Mutating a minibinder against a bacterial MoaD/ThiS family protein

The target was a bacterial MoaD/ThiS family protein: MVTPSDQAATGGADRQKPPTLNVNVVFMGELQRWAGRREVDVALPAGSTVAALGERLLSLCGESFARSALTTDGAFQPHVAVFVNGLQIGRLNGTKTVLTGDRVKLMLLPTYEGG

The starting binder was a 94-residue minibinder: QHFSYRRLEGDRVAASLHLEFPHEGEFAYVEVTLNDDGTATVLAEVLSLRGYFREETTVPASDVPPSFLSRDLDRDEKRRYSLRTVRRVLRANQ

The two are predicted to dock like this:
Amino acid sequence: MVTPSDQAATGGADRQKPPTLNVNVVFMGELQRWAGRREVDVALPAGSTVAALGERLLSLCGESFARSALTTDGAFQPHVAVFVNGLQIGRLNGTKTVLTGDRVKLMLLPTYEGG
Amino acid sequence: QHFSYRRLEGDRVAASLHLEFPHEGEFAYVEVTLNDDGTATVLAEVLSLRGYFREETTVPASDVPPSFLSRDLDRDEKRRYSLRTVRRVLRANQ
Repeated sequence: MVTPSDQAATGGADRQKPPTLNVNVVFMGELQRWAGRREVDVALPAGSTVAALGERLLSLCGESFARSALTTDGAFQPHVAVFVNGLQIGRLNGTKTVLTGDRVKLMLLPTYEGG
Repeated sequence: QHFSYRRLEGDRVAASLHLEFPHEGEFAYVEVTLNDDGTATVLAEVLSLRGYFREETTVPASDVPPSFLSRDLDRDEKRRYSLRTVRRVLRANQ
């Protein structure tokens, strides 16, 4: 029942950054089939970490993806390599890596134990 | 360099590669699916300093080494095929 249009009509919108971060998540290889799509856009609070993204993916992606790529607490399985803007998170702060900027690309790559 | 592979469900084999030389690192995924019509579909995804490249092609199954598609096959043959595929994708996107 509230009419808050008075503030929205001022035209000062370009002066405020939204409090959210947009993350484009790309599922490579077989992860794409488990997720049912090649990519998804996720909104997170500014200052969120890779761990927070993992928790969000646990709720957003279907059970098949969750069981294959995540632990029950939303961490990434060891066979899933995670890249933030082209850098593997092991070269950063791992899952505690803070996601910064207006847009972040996060890529998930399956790795395997072989011969 | 790091190379690993896994047989996936169906007639599908996937490999992951990390190529450290001559760059700081390129990561790649190569997946081969044997189709019912005598062809094979080869998916390659490469994450490099120049960006992300994805290529999916269908070739005659005879172009893919038999050892790449068979269980318990020669690991070196799978690695060589996967490296050739990744290098082709990188070259096509110079």

The site on the target combined hydrophobic strand residues (Met28, Phe83, Met107, Leu109 and Pro110), a charged edge (Glu30, Arg33 and Arg38) and a tail running from Thr111 to Gly115. The binder met it mainly with its five strands.

All structures and effects on binding here are computed predictions, plausible but never measured. Each design was made from the current lead, initially the starting binder, and a mutation was kept only if it improved on that lead.

With phenylalanine in place of Ser4, predicted recognition of the target was poorer than in the starting binder. On the binder's first strand, serine had hydrogen-bonded to the backbone of target Tyr112 and touched Glu113. The ring lay against target Gly115 instead, and the binder shifted, suggesting that bulk fitted badly beside the tail.

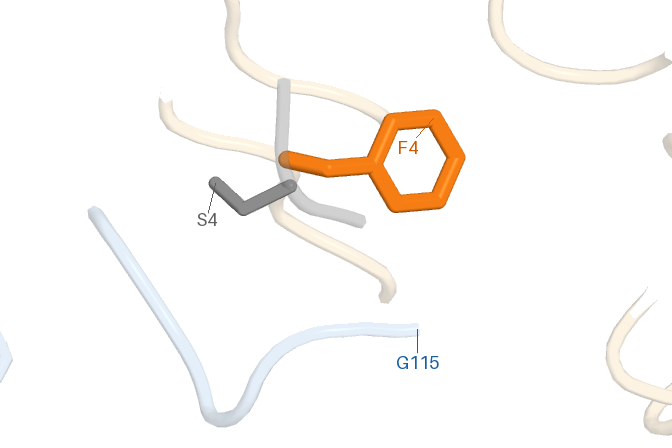
Phenylalanine (orange) in place of Ser4 (gray), with target Gly115 (blue) and the old binder laid onto the new pose. In every panel, a dashed line is a polar contact in that particular model; some don't hold up in repeat predictions, and the text doesn't count them.

For tryptophan in place of Phe27, the computed verdict was a much improved binder, which became the current lead. This third-strand position had rested on target Phe83, Gln88 and Leu109, and tryptophan kept the two hydrophobic partners. Its larger ring may have covered them better, though no new contact explained the gain.

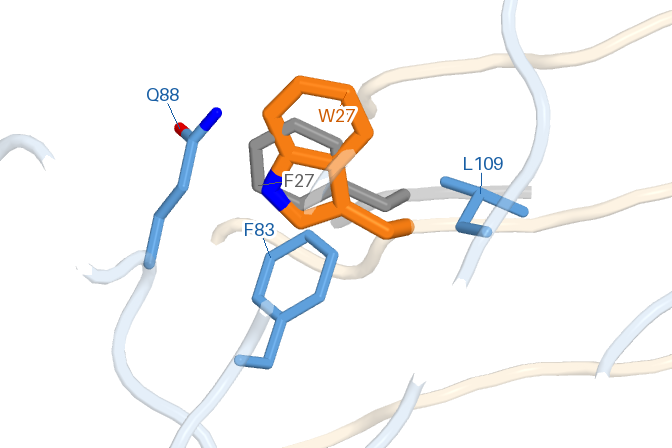
Tryptophan in place of Phe27, with target Phe83, Gln88 and Leu109.

Introducing tyrosine in place of His18 was predicted to lower binding sharply. Neither residue made steady contact with the target from this second-strand position, so the contacts left the loss unexplained.

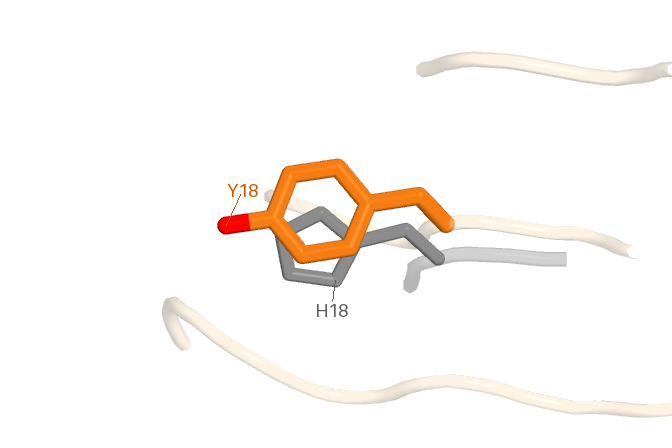
Tyrosine in place of His18, with no target residue near enough to draw.

The design with histidine in place of Glu20 was expected to bind far less tightly than the current lead. The mutation removed a negative charge from a binder loop, but neither side chain steadily touched the target, and the cause was unclear.

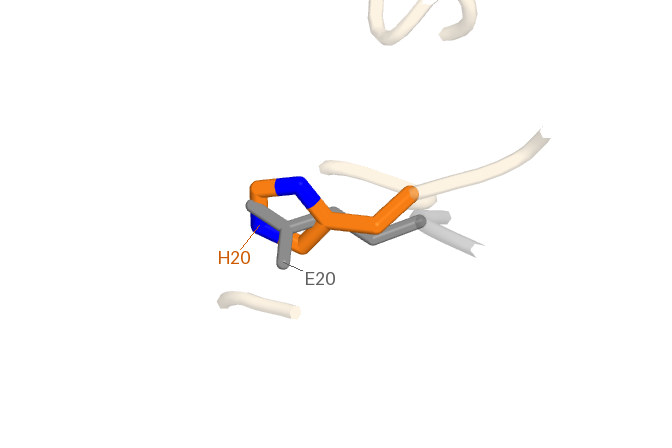
Histidine in place of Glu20.

With glutamate in place of Arg12, modelled recognition was far poorer. The second-strand arginine had lain against target Arg33, so reversing its charge might have relieved repulsion. Yet glutamate found no steady partner, and the binder shifted, parting its Trp27 from target Phe83 and its Tyr29 from target Pro110. Arginine's packing may have mattered more than the like charges.

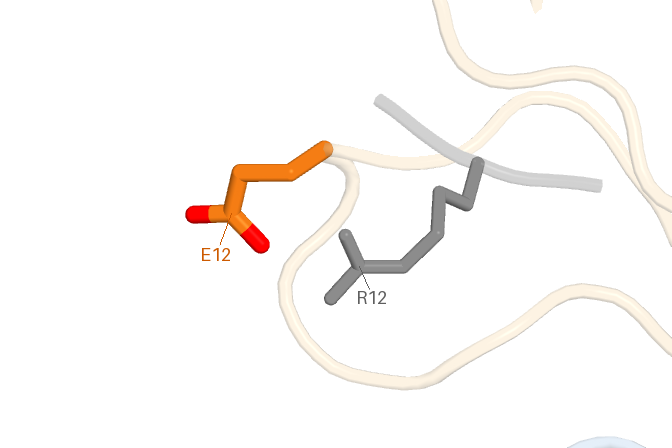
Glutamate in place of Arg12, with the old binder laid onto the new pose.

For leucine in place of Lys78, the prediction was an improved binder, and it became the current lead, carrying Trp27 with it. Neither residue at this helix position had a steady target contact, although binder Ser16 gained one with target Tyr112. Leucine favors helices, so the benefit may have been indirect.

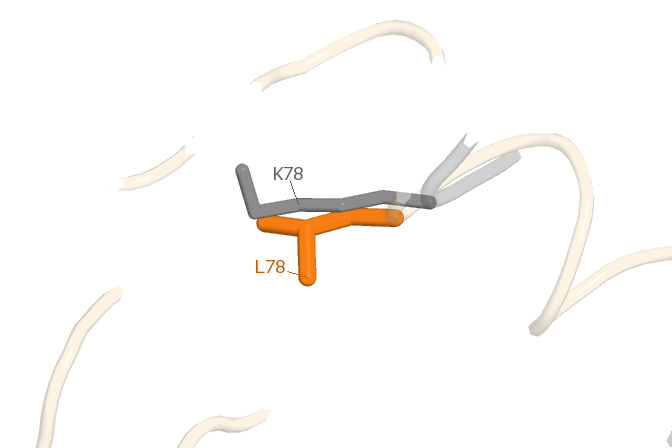
Leucine in place of Lys78.

Putting tyrosine in place of Phe3 lowered predicted binding. The first-strand phenylalanine had no steady partner, and tyrosine only grazed target Gly114. Meanwhile binder Tyr5 lost contact with target Gly115, hinting at a disturbed fit along the tail.

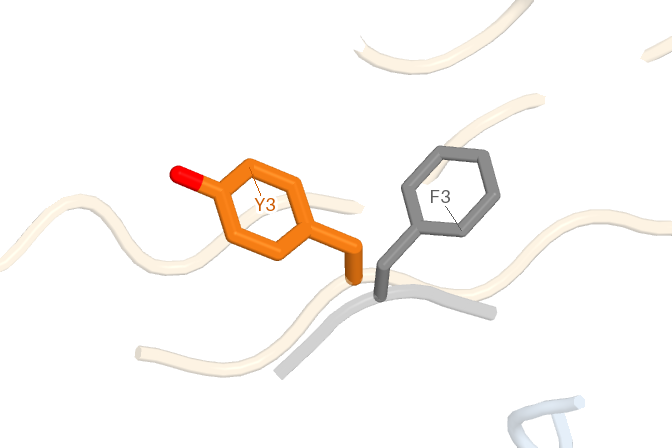
Tyrosine in place of Phe3.

The design with tryptophan in place of Ser16 was modelled as binding far less tightly. This second-strand position kept its hydrogen bond to the backbone of target Pro110. However, binder Ser4 and Ala14 lost their packing against target Tyr112, and binder Tyr29 lost its bond to the backbone of target Glu30. The large ring probably crowded its neighbors.

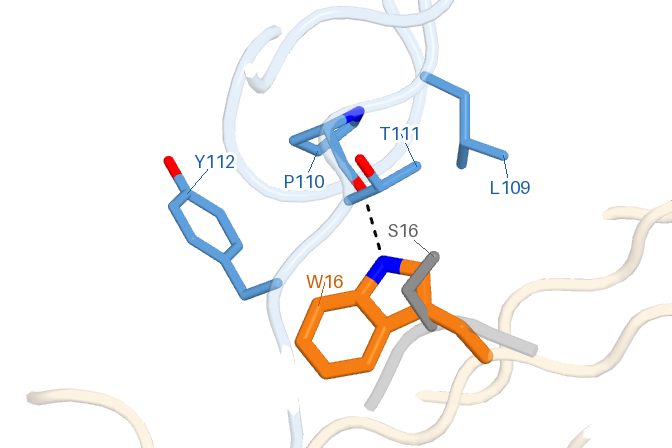
Tryptophan in place of Ser16, with target Leu109, Pro110, Thr111 and Tyr112.

With glutamate in place of Tyr29, predicted recognition was far poorer. From the third strand, tyrosine had touched target Gly29, Leu109, Pro110 and Tyr112 while hydrogen-bonding to the Glu30 backbone. A carboxylate would plausibly suit that largely nonpolar patch badly, but the mutant could not be placed reliably, leaving its contacts unknown.

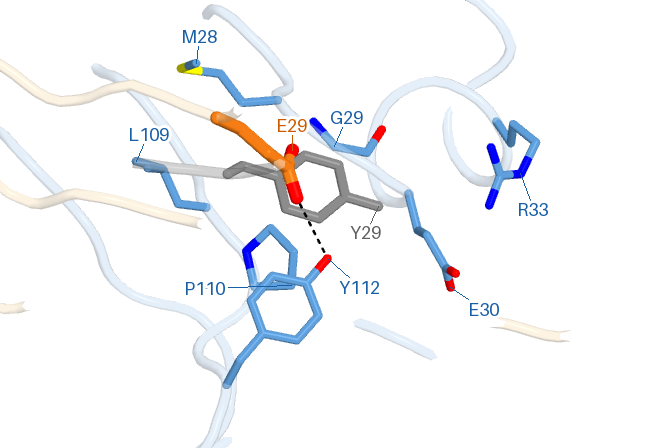
Glutamate in place of Tyr29, with target residues including Gly29, Glu30, Leu109, Pro110 and Tyr112.

For isoleucine in place of Trp27, the computed verdict was an impaired binder. Isoleucine still reached target Phe83 and Leu109 and added Met28, but binder Tyr29 lost its hold on target Glu30 and Leu109, and binder Leu47 left target Phe83. A branched side chain seemed to support this cluster less well than a flat ring.

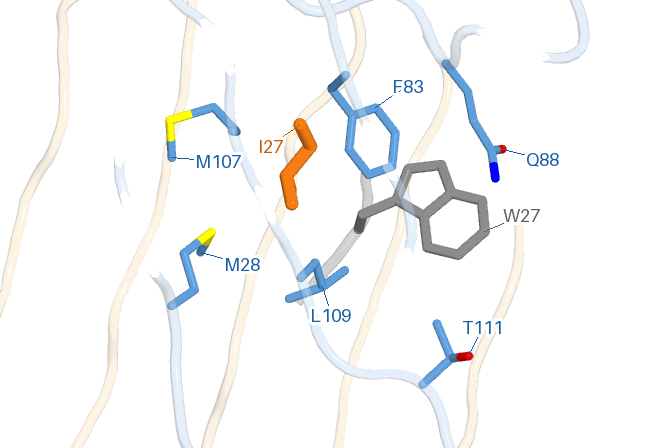
Isoleucine in place of Trp27, with target residues including Met28, Phe83 and Leu109.

Restoring phenylalanine in place of Trp27 left predicted binding about the same, and tryptophan stayed. Both rings lay against target Phe83 and Leu109. The tie cast doubt on tryptophan's large earlier advantage. The binder now carried Leu78, but the contacts did not explain the discrepancy.

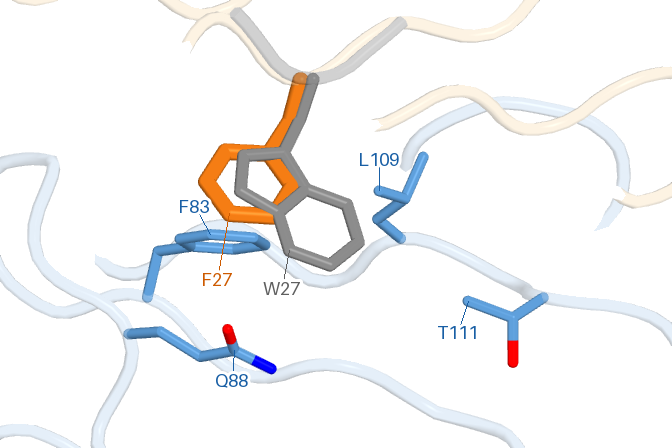
Phenylalanine in place of Trp27, with target Phe83, Gln88, Leu109 and Thr111.

The design with glycine in place of Ser4 was expected to bind more tightly, and became the current lead. Glycine gave up serine's hydrogen bond and only brushed the target's tail, but binder Tyr5 gained a backbone-to-backbone hydrogen bond with target Glu113. Binder Ser16 also switched its bond from the backbone of target Pro110 to that of Tyr112. Removing the side chain apparently let the tail settle against the first strand.

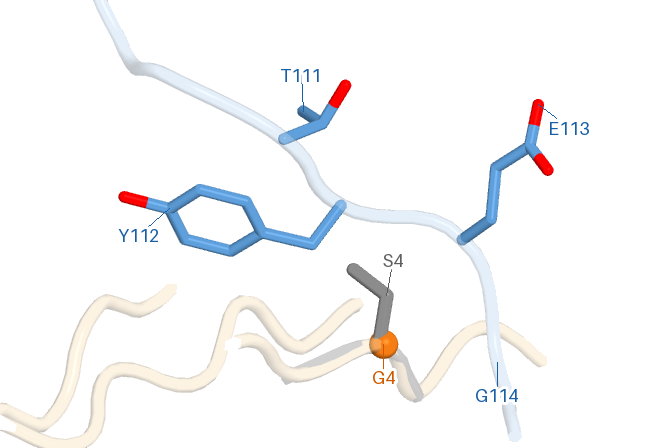
Glycine in place of Ser4, with target Thr111, Tyr112, Glu113 and Gly114.

With aspartate in place of Tyr29, modelled recognition was poorer than in the current lead. The short acid scarcely reached tyrosine's packing partners and lost the bond to the backbone of target Glu30. Binder Arg12 gained a salt bridge to that glutamate, but binder Glu31 brought a like charge near it. As before, an acid seemed unable to replace the ring.

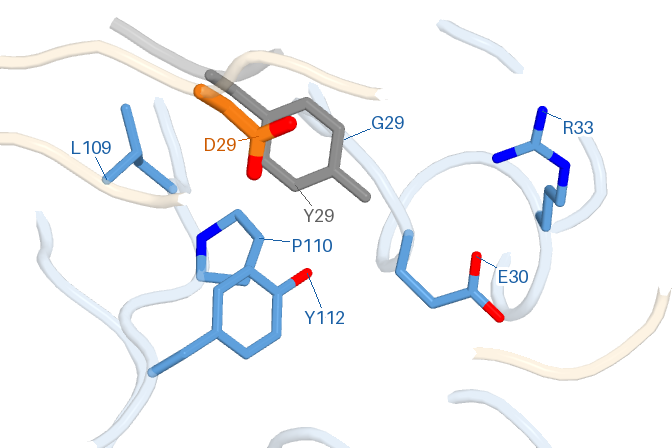
Aspartate in place of Tyr29, with target Gly29, Glu30, Arg33, Leu109, Pro110 and Tyr112.

For serine in place of Glu45, the prediction was an impaired binder. The fourth-strand glutamate had rested on target Met28 and hydrogen-bonded to the Gly29 backbone. Serine only skimmed both, probably because it was too short.

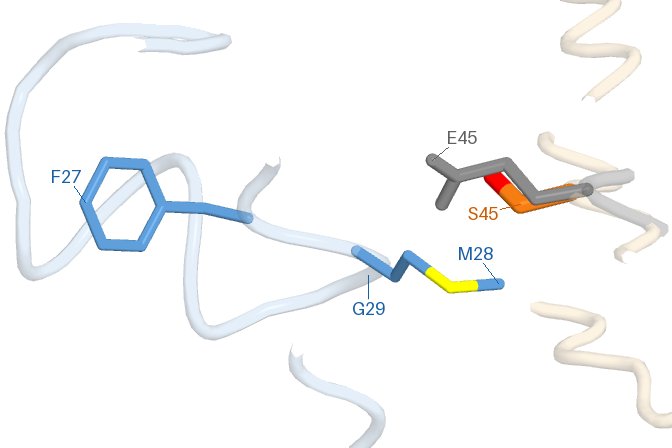
Serine in place of Glu45, with target Phe27, Met28 and Gly29.

Introducing lysine in place of Gly4 was predicted to lower binding. Lysine made fuller contact with target Tyr112 and Glu113, but the backbone bond between binder Tyr5 and target Glu113 disappeared. That bond appeared to be worth more than the added packing.

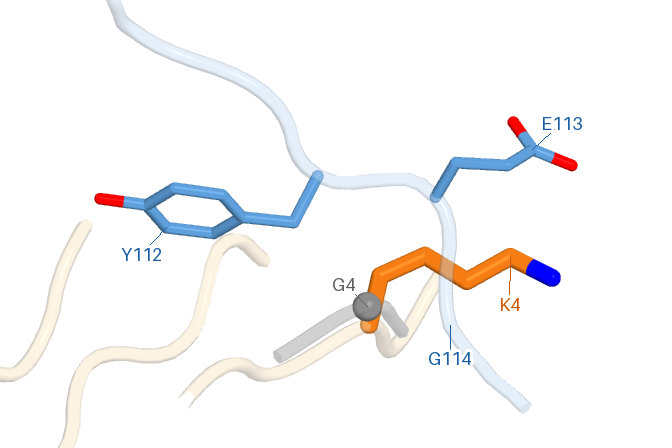
Lysine in place of Gly4, with target Tyr112, Glu113 and Gly114.

The design with tyrosine in place of Gly4 was expected to bind less tightly than the current lead. Tyrosine also leaned on target Tyr112 and Glu113, while binder Tyr5 lost both its backbone bond and its contact with target Gly115. The similar results for charged and aromatic side chains pointed to size as the problem.

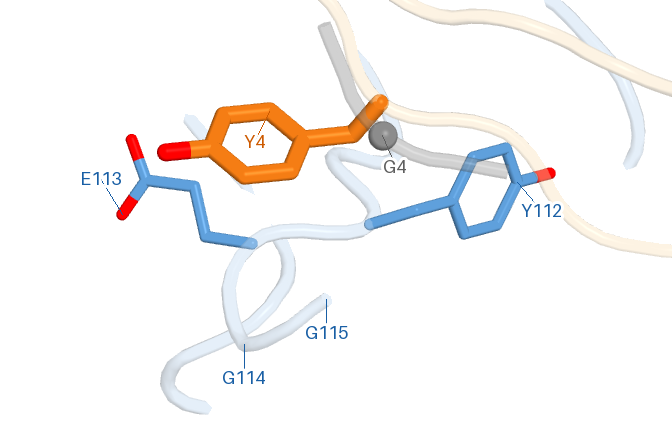
Tyrosine in place of Gly4, with target Tyr112, Glu113, Gly114 and Gly115.

The best design carried Gly4, Trp27 and Leu78, had a confidently modelled interface, and was predicted to bind far better than the start: QHFGYRRLEGDRVAASLHLEFPHEGEWAYVEVTLNDDGTATVLAEVLSLRGYFREETTVPASDVPPSFLSRDLDRDELRRYSLRTVRRVLRANQ

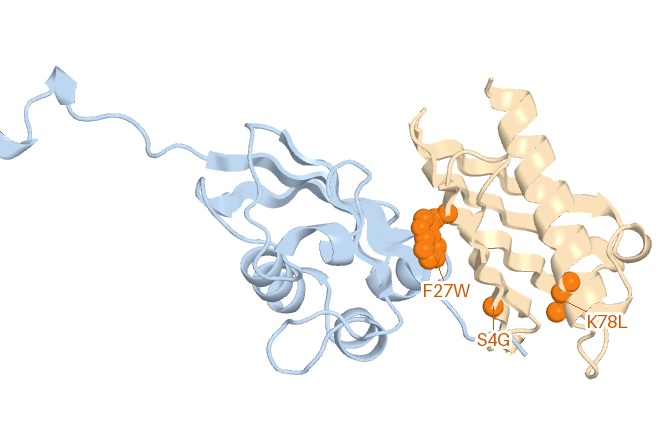
The final complex, with the target pale blue, the binder pale orange and the side chains that differ from the start as orange spheres.

Against this target, the predictions favor aromatic residues on the binder's third strand. Position 27 suits tryptophan or phenylalanine over target Phe83 and Leu109. Position 29 suits tyrosine, which spans target Leu109, Pro110 and Tyr112 and bonds to the Glu30 backbone. Binder Glu45 supplies the reach to target Met28 and Gly29. Binder Leu47 and Tyr52 cover more hydrophobic surface, and binder Glu31 pairs with target Arg33, though these three were never varied.

Along the target's tail, the predictions favor small binder residues: glycine at 4, which appears to allow backbone pairing, and serine at 16. They disfavor bulk at either position, acids at 29, isoleucine at 27 and charge reversal at 12. They also favor leucine at 78 and keeping His18 and Glu20, so positions without steady target contacts should not be assumed free to change.